# An antibody Fv against a plasmid stabilization system protein

The surface covered by this antibody spanned several β-strands, the helices beside them and a few acidic loops. It belonged to a plasmid stabilization system protein from the Microgenomates group, and offered exposed aromatic rings, hydrophobic patches and negative charges.

Target sequence: MSEIDEPIYHVFFTKTSHKQYQKLDKLTQKKVDKAILRLQESPNQPNTERLVGHPEAGYRYRIGNYRMLFDIYPDNEIYILHIWPRGKDYKK

Starting Fv: VH: EVQLQQSGPELVKPGASVKISCKASGYTSINYIMHWVKQSHGKSLEWVGYTYSFSGYTGYNQKFKSKATLTLDNSSRTAYMELRSLTSEDSAVYYCVREDHLGPGIIIYYWGQGTTLTVSS VL: DIKMTQSPSSMYASLGERVTITCKASQGIGNSLSWFQQKPGKSPKTLIYRASNLMDGVPSRFSGSGSGQDYSLTISSLEYEDMGIYYCLQKLKGRGTFGAGTKLELK

A model of the two together, with the target as the first chain:
């Protein structure tokens, strides 16, 4: 059992998703923070859905009424591309 | 533009500890990795370790694991490196290096000006 | 630990010459290699990240190449301001190793 778990993935925002994150209320920001900590260990989480054929992102992470869209890059980097409310996801 | 300002030079006695600071000014994001680098004798560069901004996780070069403690205070935009049980081998210039991620494949590196540490009897 | 072997340790070159500095890693590093320039009395400046990506503000005469274990920094036409010490750094999963440096001097 490790005393200190080194993150396997480093998770980053883009300029766009950082702006979206900053607009969230504090409670939702804390939920996003927890999701990021989980993604640091693995993108394969119960809340993660692989998006096949979607131009926006390869993956989606469920956070209550929000969806966090992300992609995985070389050297175990994860970029958060968008953070959208679930209802907004269904609009065209 | 981010600029890193490190604390001033230190002259200390063997056995003491020192805490070097690195404060960011200008626009800063929550998306960064702070690295620390030791430069001995004006040439040799050694990577000491990093702190990942989001979790505060710190990874160390094994050589420095018992020597250095890296911490990060995001509220004050300041990173710290504490060096303990100082010997003359610890005399060097120490740099903080901030690795900002702005998007996939878009990385910016900022170097502090360096902090000279002299350990002398 | 990944070892970085940087060559040469020093070199002389004339203005206008093409200069190449190499770094060899003890194992594949997946293009996770950066190049730095340090002038006397100054902190290092990043030139190239991820093997071949030129930092904003770095002259286009600088380029990086390589893959796997073998990487190069090239200055296509040496200028006086390019004198200094050059370092490579691999950084894989948060852990870094510097090359020993190459001192570039005017011939």
């Amino acid at each position: 059992m490790s005393e200190i778990d080194e993150p396997i993935y480093h998770v980053f925002f883009t300029k766009t998703s950082h702006k979206q994150y900053q607009k969230l209320d504090k409670l939702t920001q804390k939920k996003v923070d927890k999701a990021i900590l989980r993604l640091q260990e693995s993108p394969n989480q119960p809340n993660t859905e692989r998006l096949v054929g979607h131009p926006e992102a390869g993956y989606r992470y469920r956070i209550g009424n929000y969806r966090m869209l992300f992609d995985i890059y070389p050297d175990n980097e994860i970029y958060i591309l968008h953070i959208w409310p679930r209802g907004k996801d269904y609009k065209k | 533009e981010v600029q890193l300002q490190q604390s001033g030079p230190e002259l200390v006695k063997p056995g003491a500890s020192v805490k070097i600071s690195c404060k960011a000014s200008g626009y800063t994001s929550i998306n960064y990795i702070m690295h620390w680098v030791k430069q001995s004798h004006g040439k040799s560069l050694e990577w000491v370790g990093y702190t990942y901004s989001f979790s505060g996780y710190t990874g160390y070069n094994q050589k420095f694991k018992s020597k250095a403690t890296l911490t990060l205070d995001n509220s004050s935009r300041t990173a710290y490196m504490e060096l303990r049980s100082l010997t003359s081998e610890d005399s060097a210039v120490y740099y903080c290096v901030r690795e900002d991620h702005l998007g996939p494949g878009i990385i910016i590196y900022y170097w502090g000006q360096g902090t000279t540490l002299t350990v002398s009897s | 630990d990944i070892k970085m072997t940087q060559s040469p340790s020093s070199m002389y070159a004339s203005l206008g010459e093409r200069v190449t500095i190499t770094c060899k890693a003890s194992q594949g590093i997946g293009n996770s290699l950066s190049w730095f320039q340090q002038k006397p009395g100054k902190s290092p400046k990043t030139l190239i990240y991820r093997a071949s990506n030129l930092m904003d503000g770095v002259p286009s005469r600088f380029s990086g190449s390589g893959s796997g274990q073998d990487y190069s920094l090239t200055i296509s036409s040496l200028e006086y301001e390019d004198m200094g010490i050059y370092y490579c750094l691999q950084k894989l999963k948060g852990r870094g190793t510097f090359g020993a440096g190459t001192k570039l001097e005017l011939k």

All structures and binding effects were computed with a model, and none was measured. Numbering runs sequentially along each chain. Each variant was built on the best design so far, the incumbent, and compared with it.

## The helical patch and the rim of the site

Carrying heavy-chain F54Y and light-chain R50T, the modelled complex appeared far less stable than the starting one, which remained the incumbent. In CDR-H2, phenylalanine had rested against target D33 and I36, whereas the more polar tyrosine lay against target F13. In CDR-L2, threonine could not replace the arginine's salt bridge to target E77. Either change could have been costly.

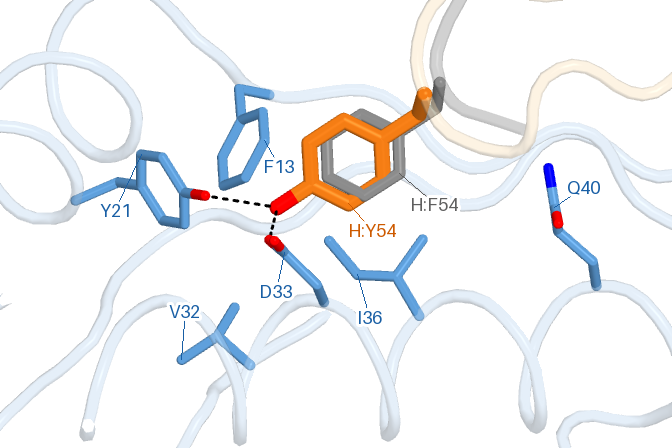
Heavy-chain F54Y is shown near target F13, D33 and I36, with the old side chain gray, the new one orange and target residues blue. Here and below, any dashes link polar atoms that lie close in one sampled model; the description keeps to bonds found in a majority of the models.

The model suggested that heavy-chain T28S with L102P left affinity higher than before, and this variant became the incumbent. The CDR-H1 serine only grazed target H18, while the CDR-H3 proline kept leucine's backbone hydrogen bond to target K15. Heavy-chain Y50 gained a hydrogen bond to target E6, and heavy-chain P104 reached target T14. Proline may have stiffened the loop usefully, but neither replacement was tested alone.

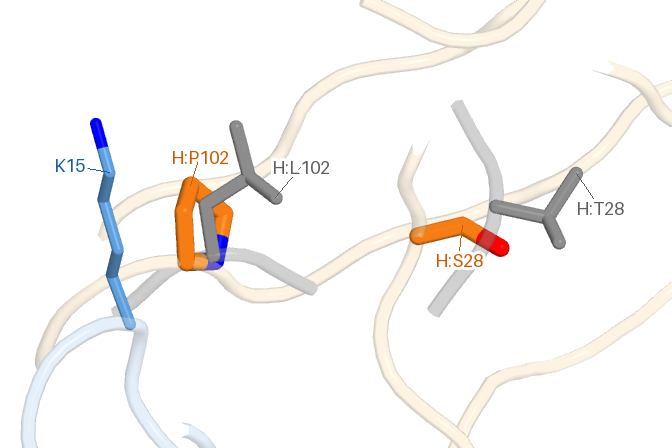
Heavy-chain L102P and T28S are shown with target K15.

Our model estimated that heavy-chain S29R with light-chain S32D sharply diminished binding. The serines, in CDR-H1 and CDR-L1, had made only glancing contacts, the first with target F13 and H18 and the second with target D75. The variant could not be placed reliably on the target, so the bulk of arginine and repulsion between aspartates remained only possible causes.

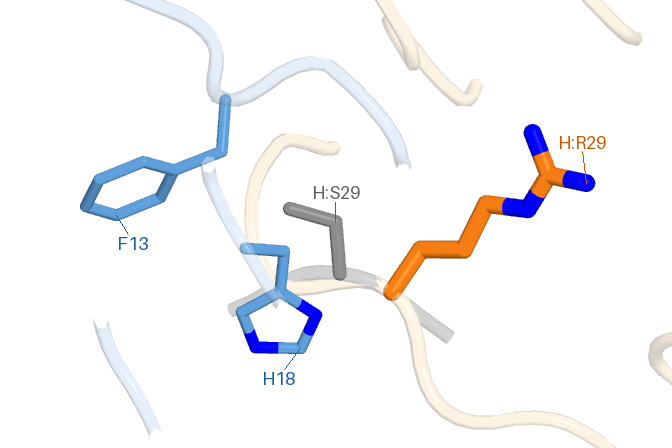
Heavy-chain S29R is shown near target F13 and H18, with the variant laid onto the earlier design's pose.

With light-chain R50L alone, the predicted complex appeared less stable than the incumbent's. Arginine had formed a salt bridge with target E77 and a hydrogen bond with target Y79. Leucine could form neither, and the antibody shifted, losing heavy-chain contacts with target H10, F12 and Y21. The arginine therefore seemed to help hold the whole Fv in position.

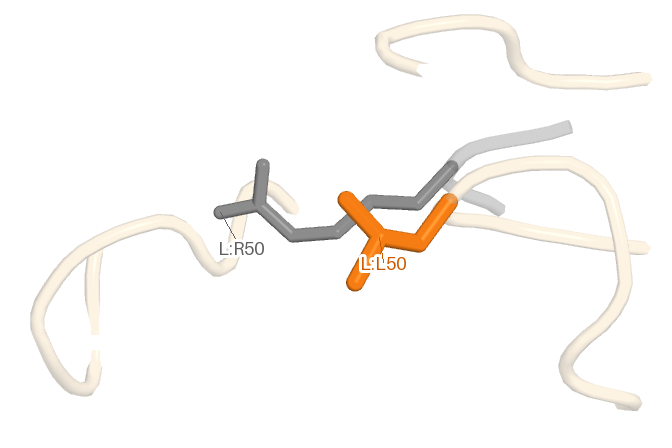
Light-chain R50L is shown with the old binder laid onto the new pose and no target residue close enough to draw.

The model suggested that heavy-chain S29N with I30G left affinity about where it was, and the incumbent stayed. Glycine gave up isoleucine's packing against target F13, H18 and Y21, but its backbone hydrogen-bonded to H18, and the asparagine settled against target T14. These new CDR-H1 contacts may have offset the lost hydrophobic surface.

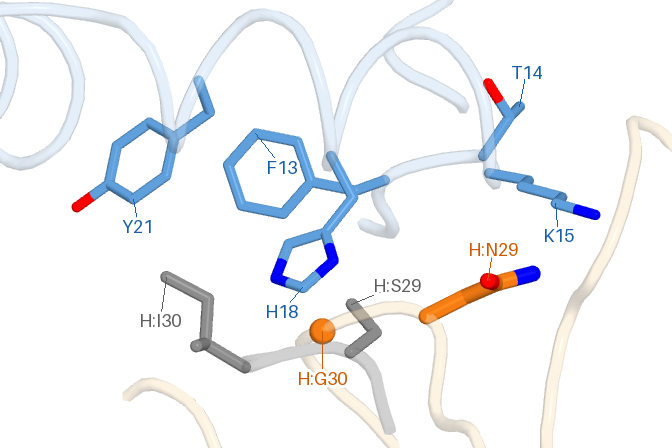
Heavy-chain I30G and S29N are shown with target F13, T14, H18 and Y21.

## CDR-H2 and the light-chain loops

Our model estimated that heavy-chain G59N with light-chain K93N boosted binding, and both were carried forward. The CDR-H2 position had no stable target contact before or after, and the CDR-L3 asparagine kept lysine's backbone hydrogen bond to target D75, so local contacts did not explain the gain. Elsewhere, heavy-chain S55 acquired a hydrogen bond to target Q40 and heavy-chain Y57 moved from target I4 to I8, hinting at an indirect effect.

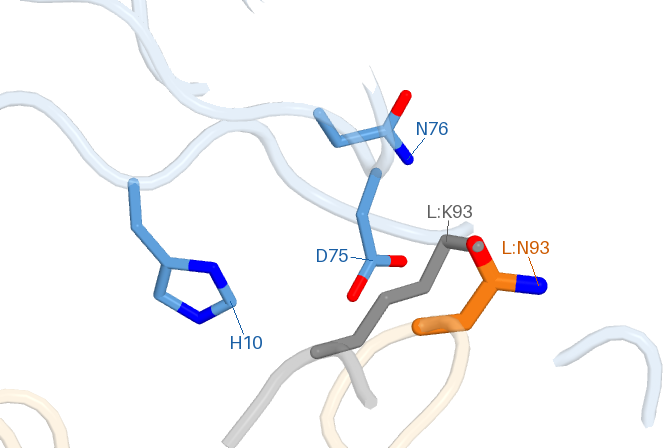
Light-chain K93N is shown with target H10, D75 and N76.

Carrying heavy-chain Y57N and light-chain R50P, the modelled complex appeared much less stable than the incumbent's. The small, polar asparagine abandoned tyrosine's packing against target I8, and proline removed the salt bridge to target E77. The antibody shifted, and hydrogen bonds to target H10 and Q40 disappeared.

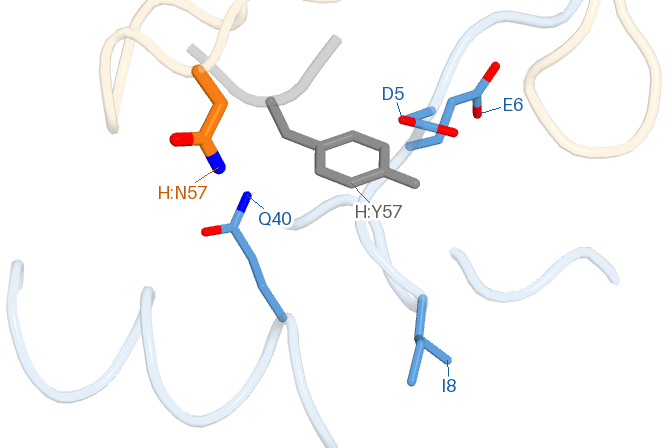
Heavy-chain Y57N is shown with target D5, E6, I8 and Q40.

The model suggested that heavy-chain Y50S with light-chain R50N left affinity far lower than before. The CDR-H2 tyrosine had both packed against target H10 and hydrogen-bonded to it, and serine was apparently too short for either role. The neutral asparagine lost the pairing with target E77, so two separate attachments vanished together.

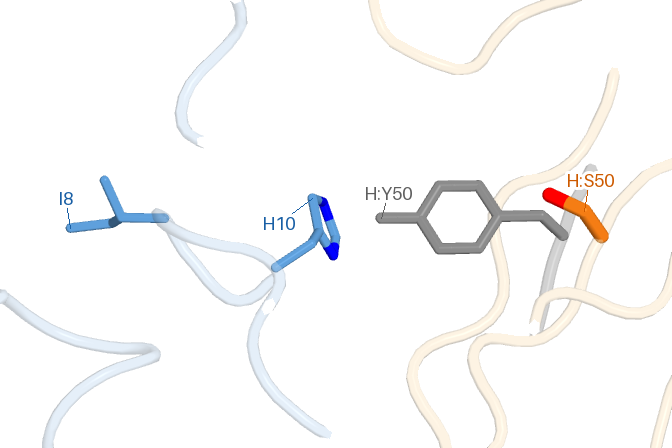
Heavy-chain Y50S is shown with target I8 and H10.

Our model estimated that heavy-chain Y57M alone diminished binding. Where tyrosine had packed against target I8, methionine merely brushed I8, H10 and Q40, and the bond from heavy-chain S55 to target Q40 was lost. A flexible hydrophobic chain seemed a poor substitute for a broad, rigid ring.

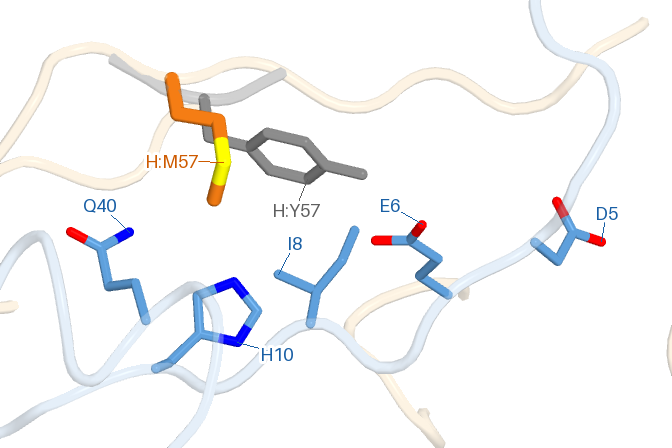
Heavy-chain Y57M is shown with target I8, H10 and Q40.

## The strand face and its borders

With heavy-chain P104E, the predicted complex appeared about as stable as the incumbent's, and proline was retained. This CDR-H3 residue had lain against target T14, Y73 and Y79. Glutamate kept both tyrosine contacts, reached target L81 and hydrogen-bonded to Y73, but it also approached target D71. Repulsion between the acids may have cancelled the benefit.

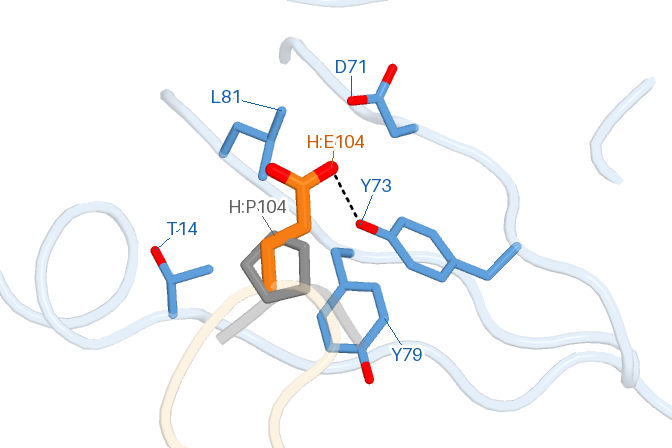
Heavy-chain P104E is shown with target D71, Y73, Y79 and L81.

The model suggested that heavy-chain F54I with light-chain N93G left affinity much lower than before. Phenylalanine had covered target D33, I36 and L37, but isoleucine sat against target F12 and F13 as the antibody shifted. Glycine lost the backbone bond to target D75. Hydrophobicity alone may not have sufficed for the helical patch, although the glycine could also have been responsible.

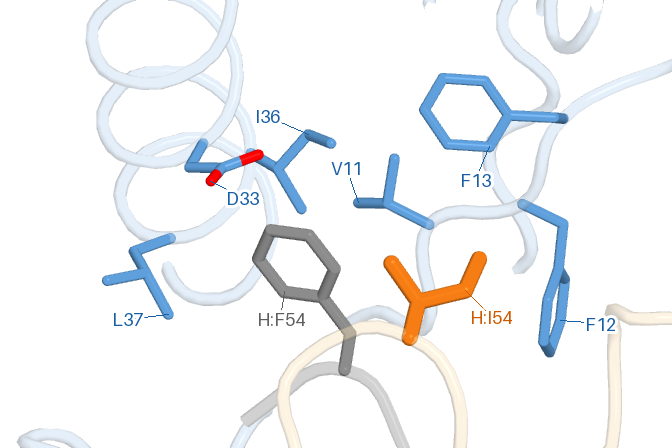
Heavy-chain F54I is shown with target F12, F13, D33, I36 and L37.

Our model estimated that heavy-chain Y27H with N31Y, both in CDR-H1, diminished binding. Histidine lost a faint contact with target H18. The new tyrosine still packed against target F12 and F13 and reached I36, but lacked asparagine's hydrogen bond to the backbone of target V11. An exposed strand edge offers backbone groups that a short polar side chain may satisfy more easily.

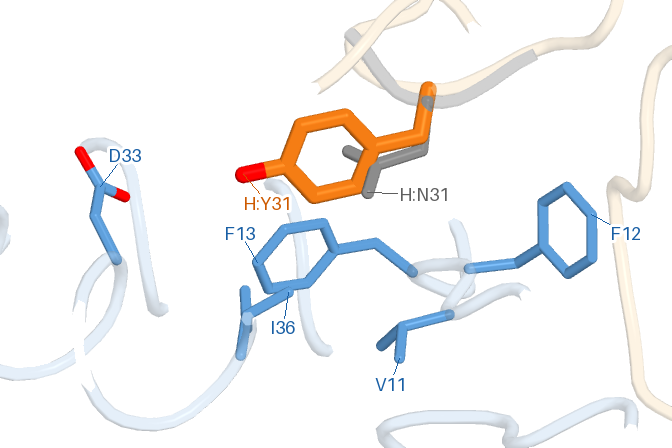
Heavy-chain N31Y is shown with target V11, F12, F13 and I36.

Carrying heavy-chain Y32R and light-chain R95L, the modelled complex appeared far less stable than the incumbent's. The CDR-H1 tyrosine had only skimmed target F12, and its replacement made no lasting contact. The CDR-L3 position had none on either side of the change. Such small direct differences did not explain the drop, though CDR-H2 contacts with target H10 and Q40 were rearranged.

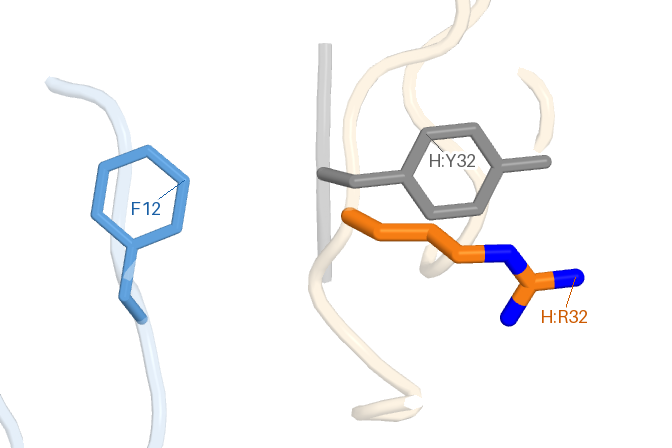
Heavy-chain Y32R is shown with target F12.

The model suggested that heavy-chain Y27R with Y50F left affinity far lower than before. Arginine lost the slight contact with target H18. Phenylalanine still packed against target H10 but, having no hydroxyl, could not hydrogen-bond to it. That bond plausibly mattered, although its contribution was not isolated.

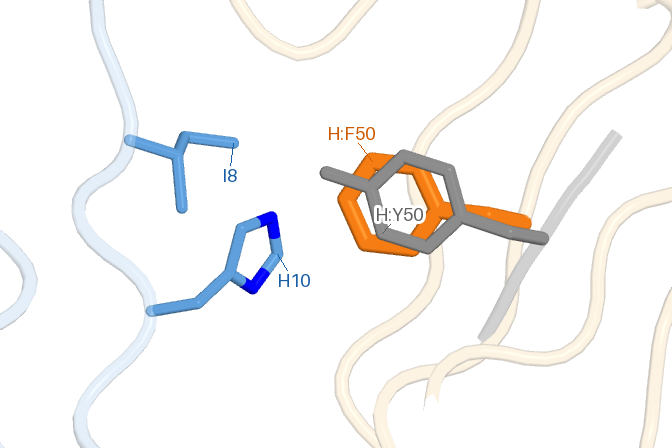
Heavy-chain Y50F is shown with target I8 and H10.

## The strand edge and the heavy-chain loops

Our model estimated that heavy-chain N31T boosted binding, making this variant the incumbent. Threonine kept the packing against target F12 and F13 and hydrogen-bonded to the backbone of F13 instead of V11. In CDR-H3, P102 regained its intermittent bond to target K15, and P104 reached target L81. Threonine's compact, branched shape may have suited a strand edge flanked by aromatic rings.

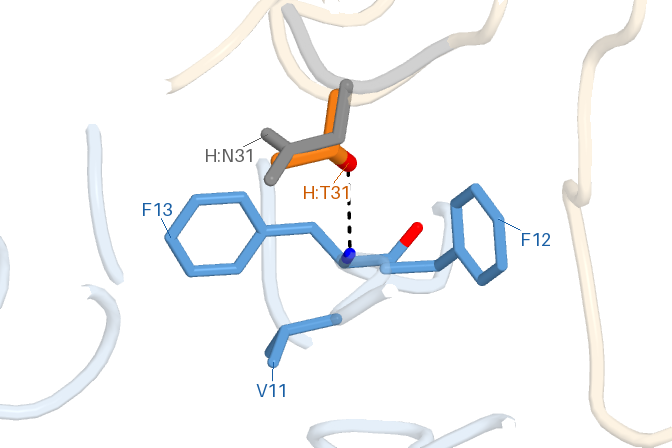
Heavy-chain N31T is shown with target V11, F12 and F13.

With heavy-chain Y57M and T58S, the predicted complex appeared less stable than the incumbent's. Methionine lost tyrosine's packing against target I4 and I8, while neither threonine nor serine held a target contact. The bond from heavy-chain S55 to target Q40 disappeared again, as it had with methionine alone.

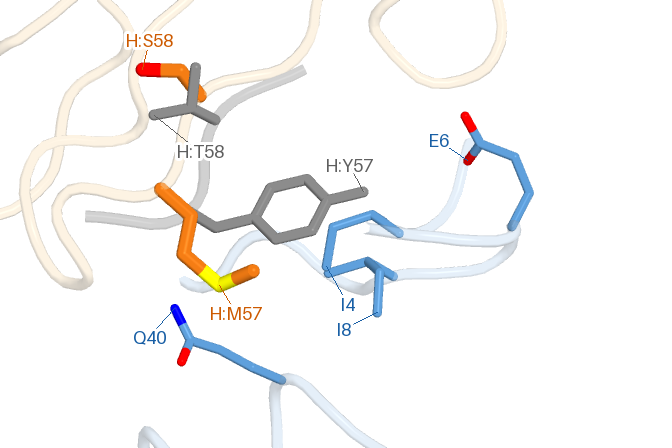
Heavy-chain Y57M and T58S are shown with target I4, E6, I8 and Q40.

The model suggested that heavy-chain P102V left affinity lower than before. Valine only grazed target T14 and K15, and the backbone hydrogen bond to K15 was gone. Leucine had also supported that bond, so proline was not essential to it, but β-branched valine may have favored a different loop shape.

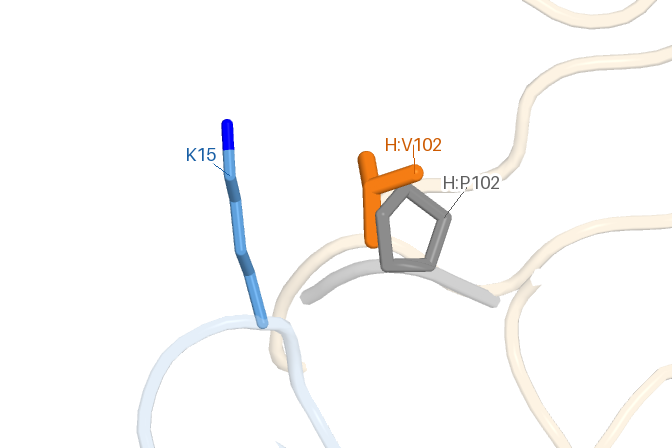
Heavy-chain P102V is shown with target K15.

Our model estimated that heavy-chain T31N with S55T greatly diminished binding, so the incumbent stayed. The restored asparagine matched threonine's contacts, including the backbone bond to target F13, which suggested that this bond alone did not explain threonine's advantage. The CDR-H2 threonine lost serine's hydrogen bond to target Q40 and scarcely reached target L37. More distant bonds to target D75 and Y79 also broke.

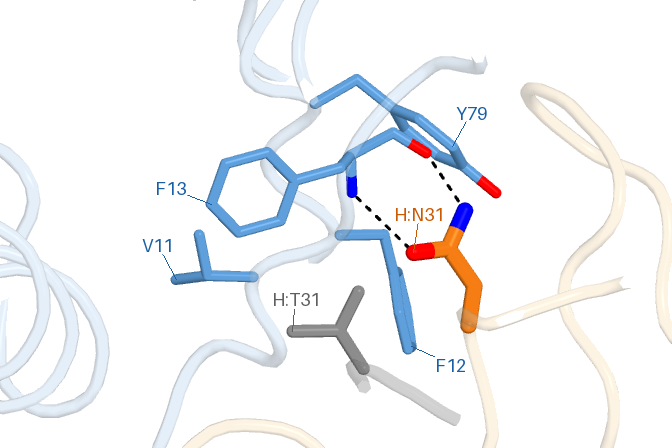
Heavy-chain T31N is shown with target V11, F12, F13 and Y79.

## What this surface asks of a binder

The best design carried heavy-chain T28S, N31T, G59N and L102P together with light-chain K93N. It was predicted to bind far better than the starting Fv, with a confidently modelled interface.

Final Fv: VH: EVQLQQSGPELVKPGASVKISCKASGYSSITYIMHWVKQSHGKSLEWVGYTYSFSGYTNYNQKFKSKATLTLDNSSRTAYMELRSLTSEDSAVYYCVREDHPGPGIIIYYWGQGTTLTVSS VL: DIKMTQSPSSMYASLGERVTITCKASQGIGNSLSWFQQKPGKSPKTLIYRASNLMDGVPSRFSGSGSGQDYSLTISSLEYEDMGIYYCLQKLNGRGTFGAGTKLELK

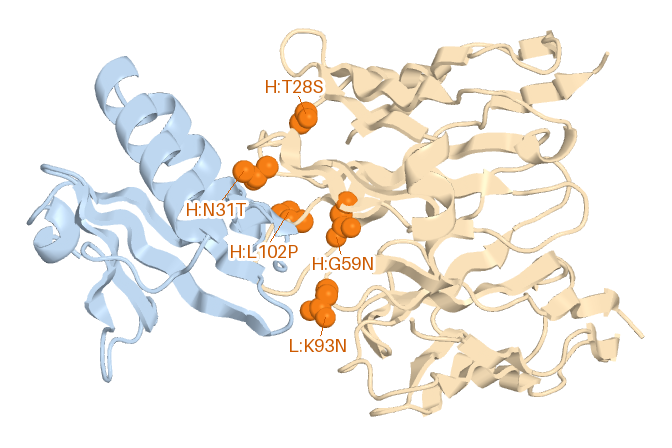
The whole final complex is shown with the target pale blue, the binder pale orange and the side chains that differ from the start as orange spheres.

Along the target's strand from H10 to F13, the predictions favored a compact threonine at heavy-chain 31 and a tyrosine at heavy-chain 50 that both packed and hydrogen-bonded, alongside the untested heavy-chain I33 and Y52. They favored tyrosine at heavy-chain 57 against target I4 and I8 and, on evidence from paired replacements only, phenylalanine at heavy-chain 54 against the helix and serine at heavy-chain 55 beside target Q40. Proline at heavy-chain 102 suited the backbone contact with target K15, and arginine at light-chain 50 supplied the positive charge for target E77.

Heavy-chain 30 and 104 appeared more tolerant, perhaps because new contacts compensated for the changes. The predictions argued against neutralizing light-chain R50, trading the CDR-H2 rings for non-aromatic side chains, placing valine at heavy-chain 102, or assuming that a residue with little target contact could be replaced freely.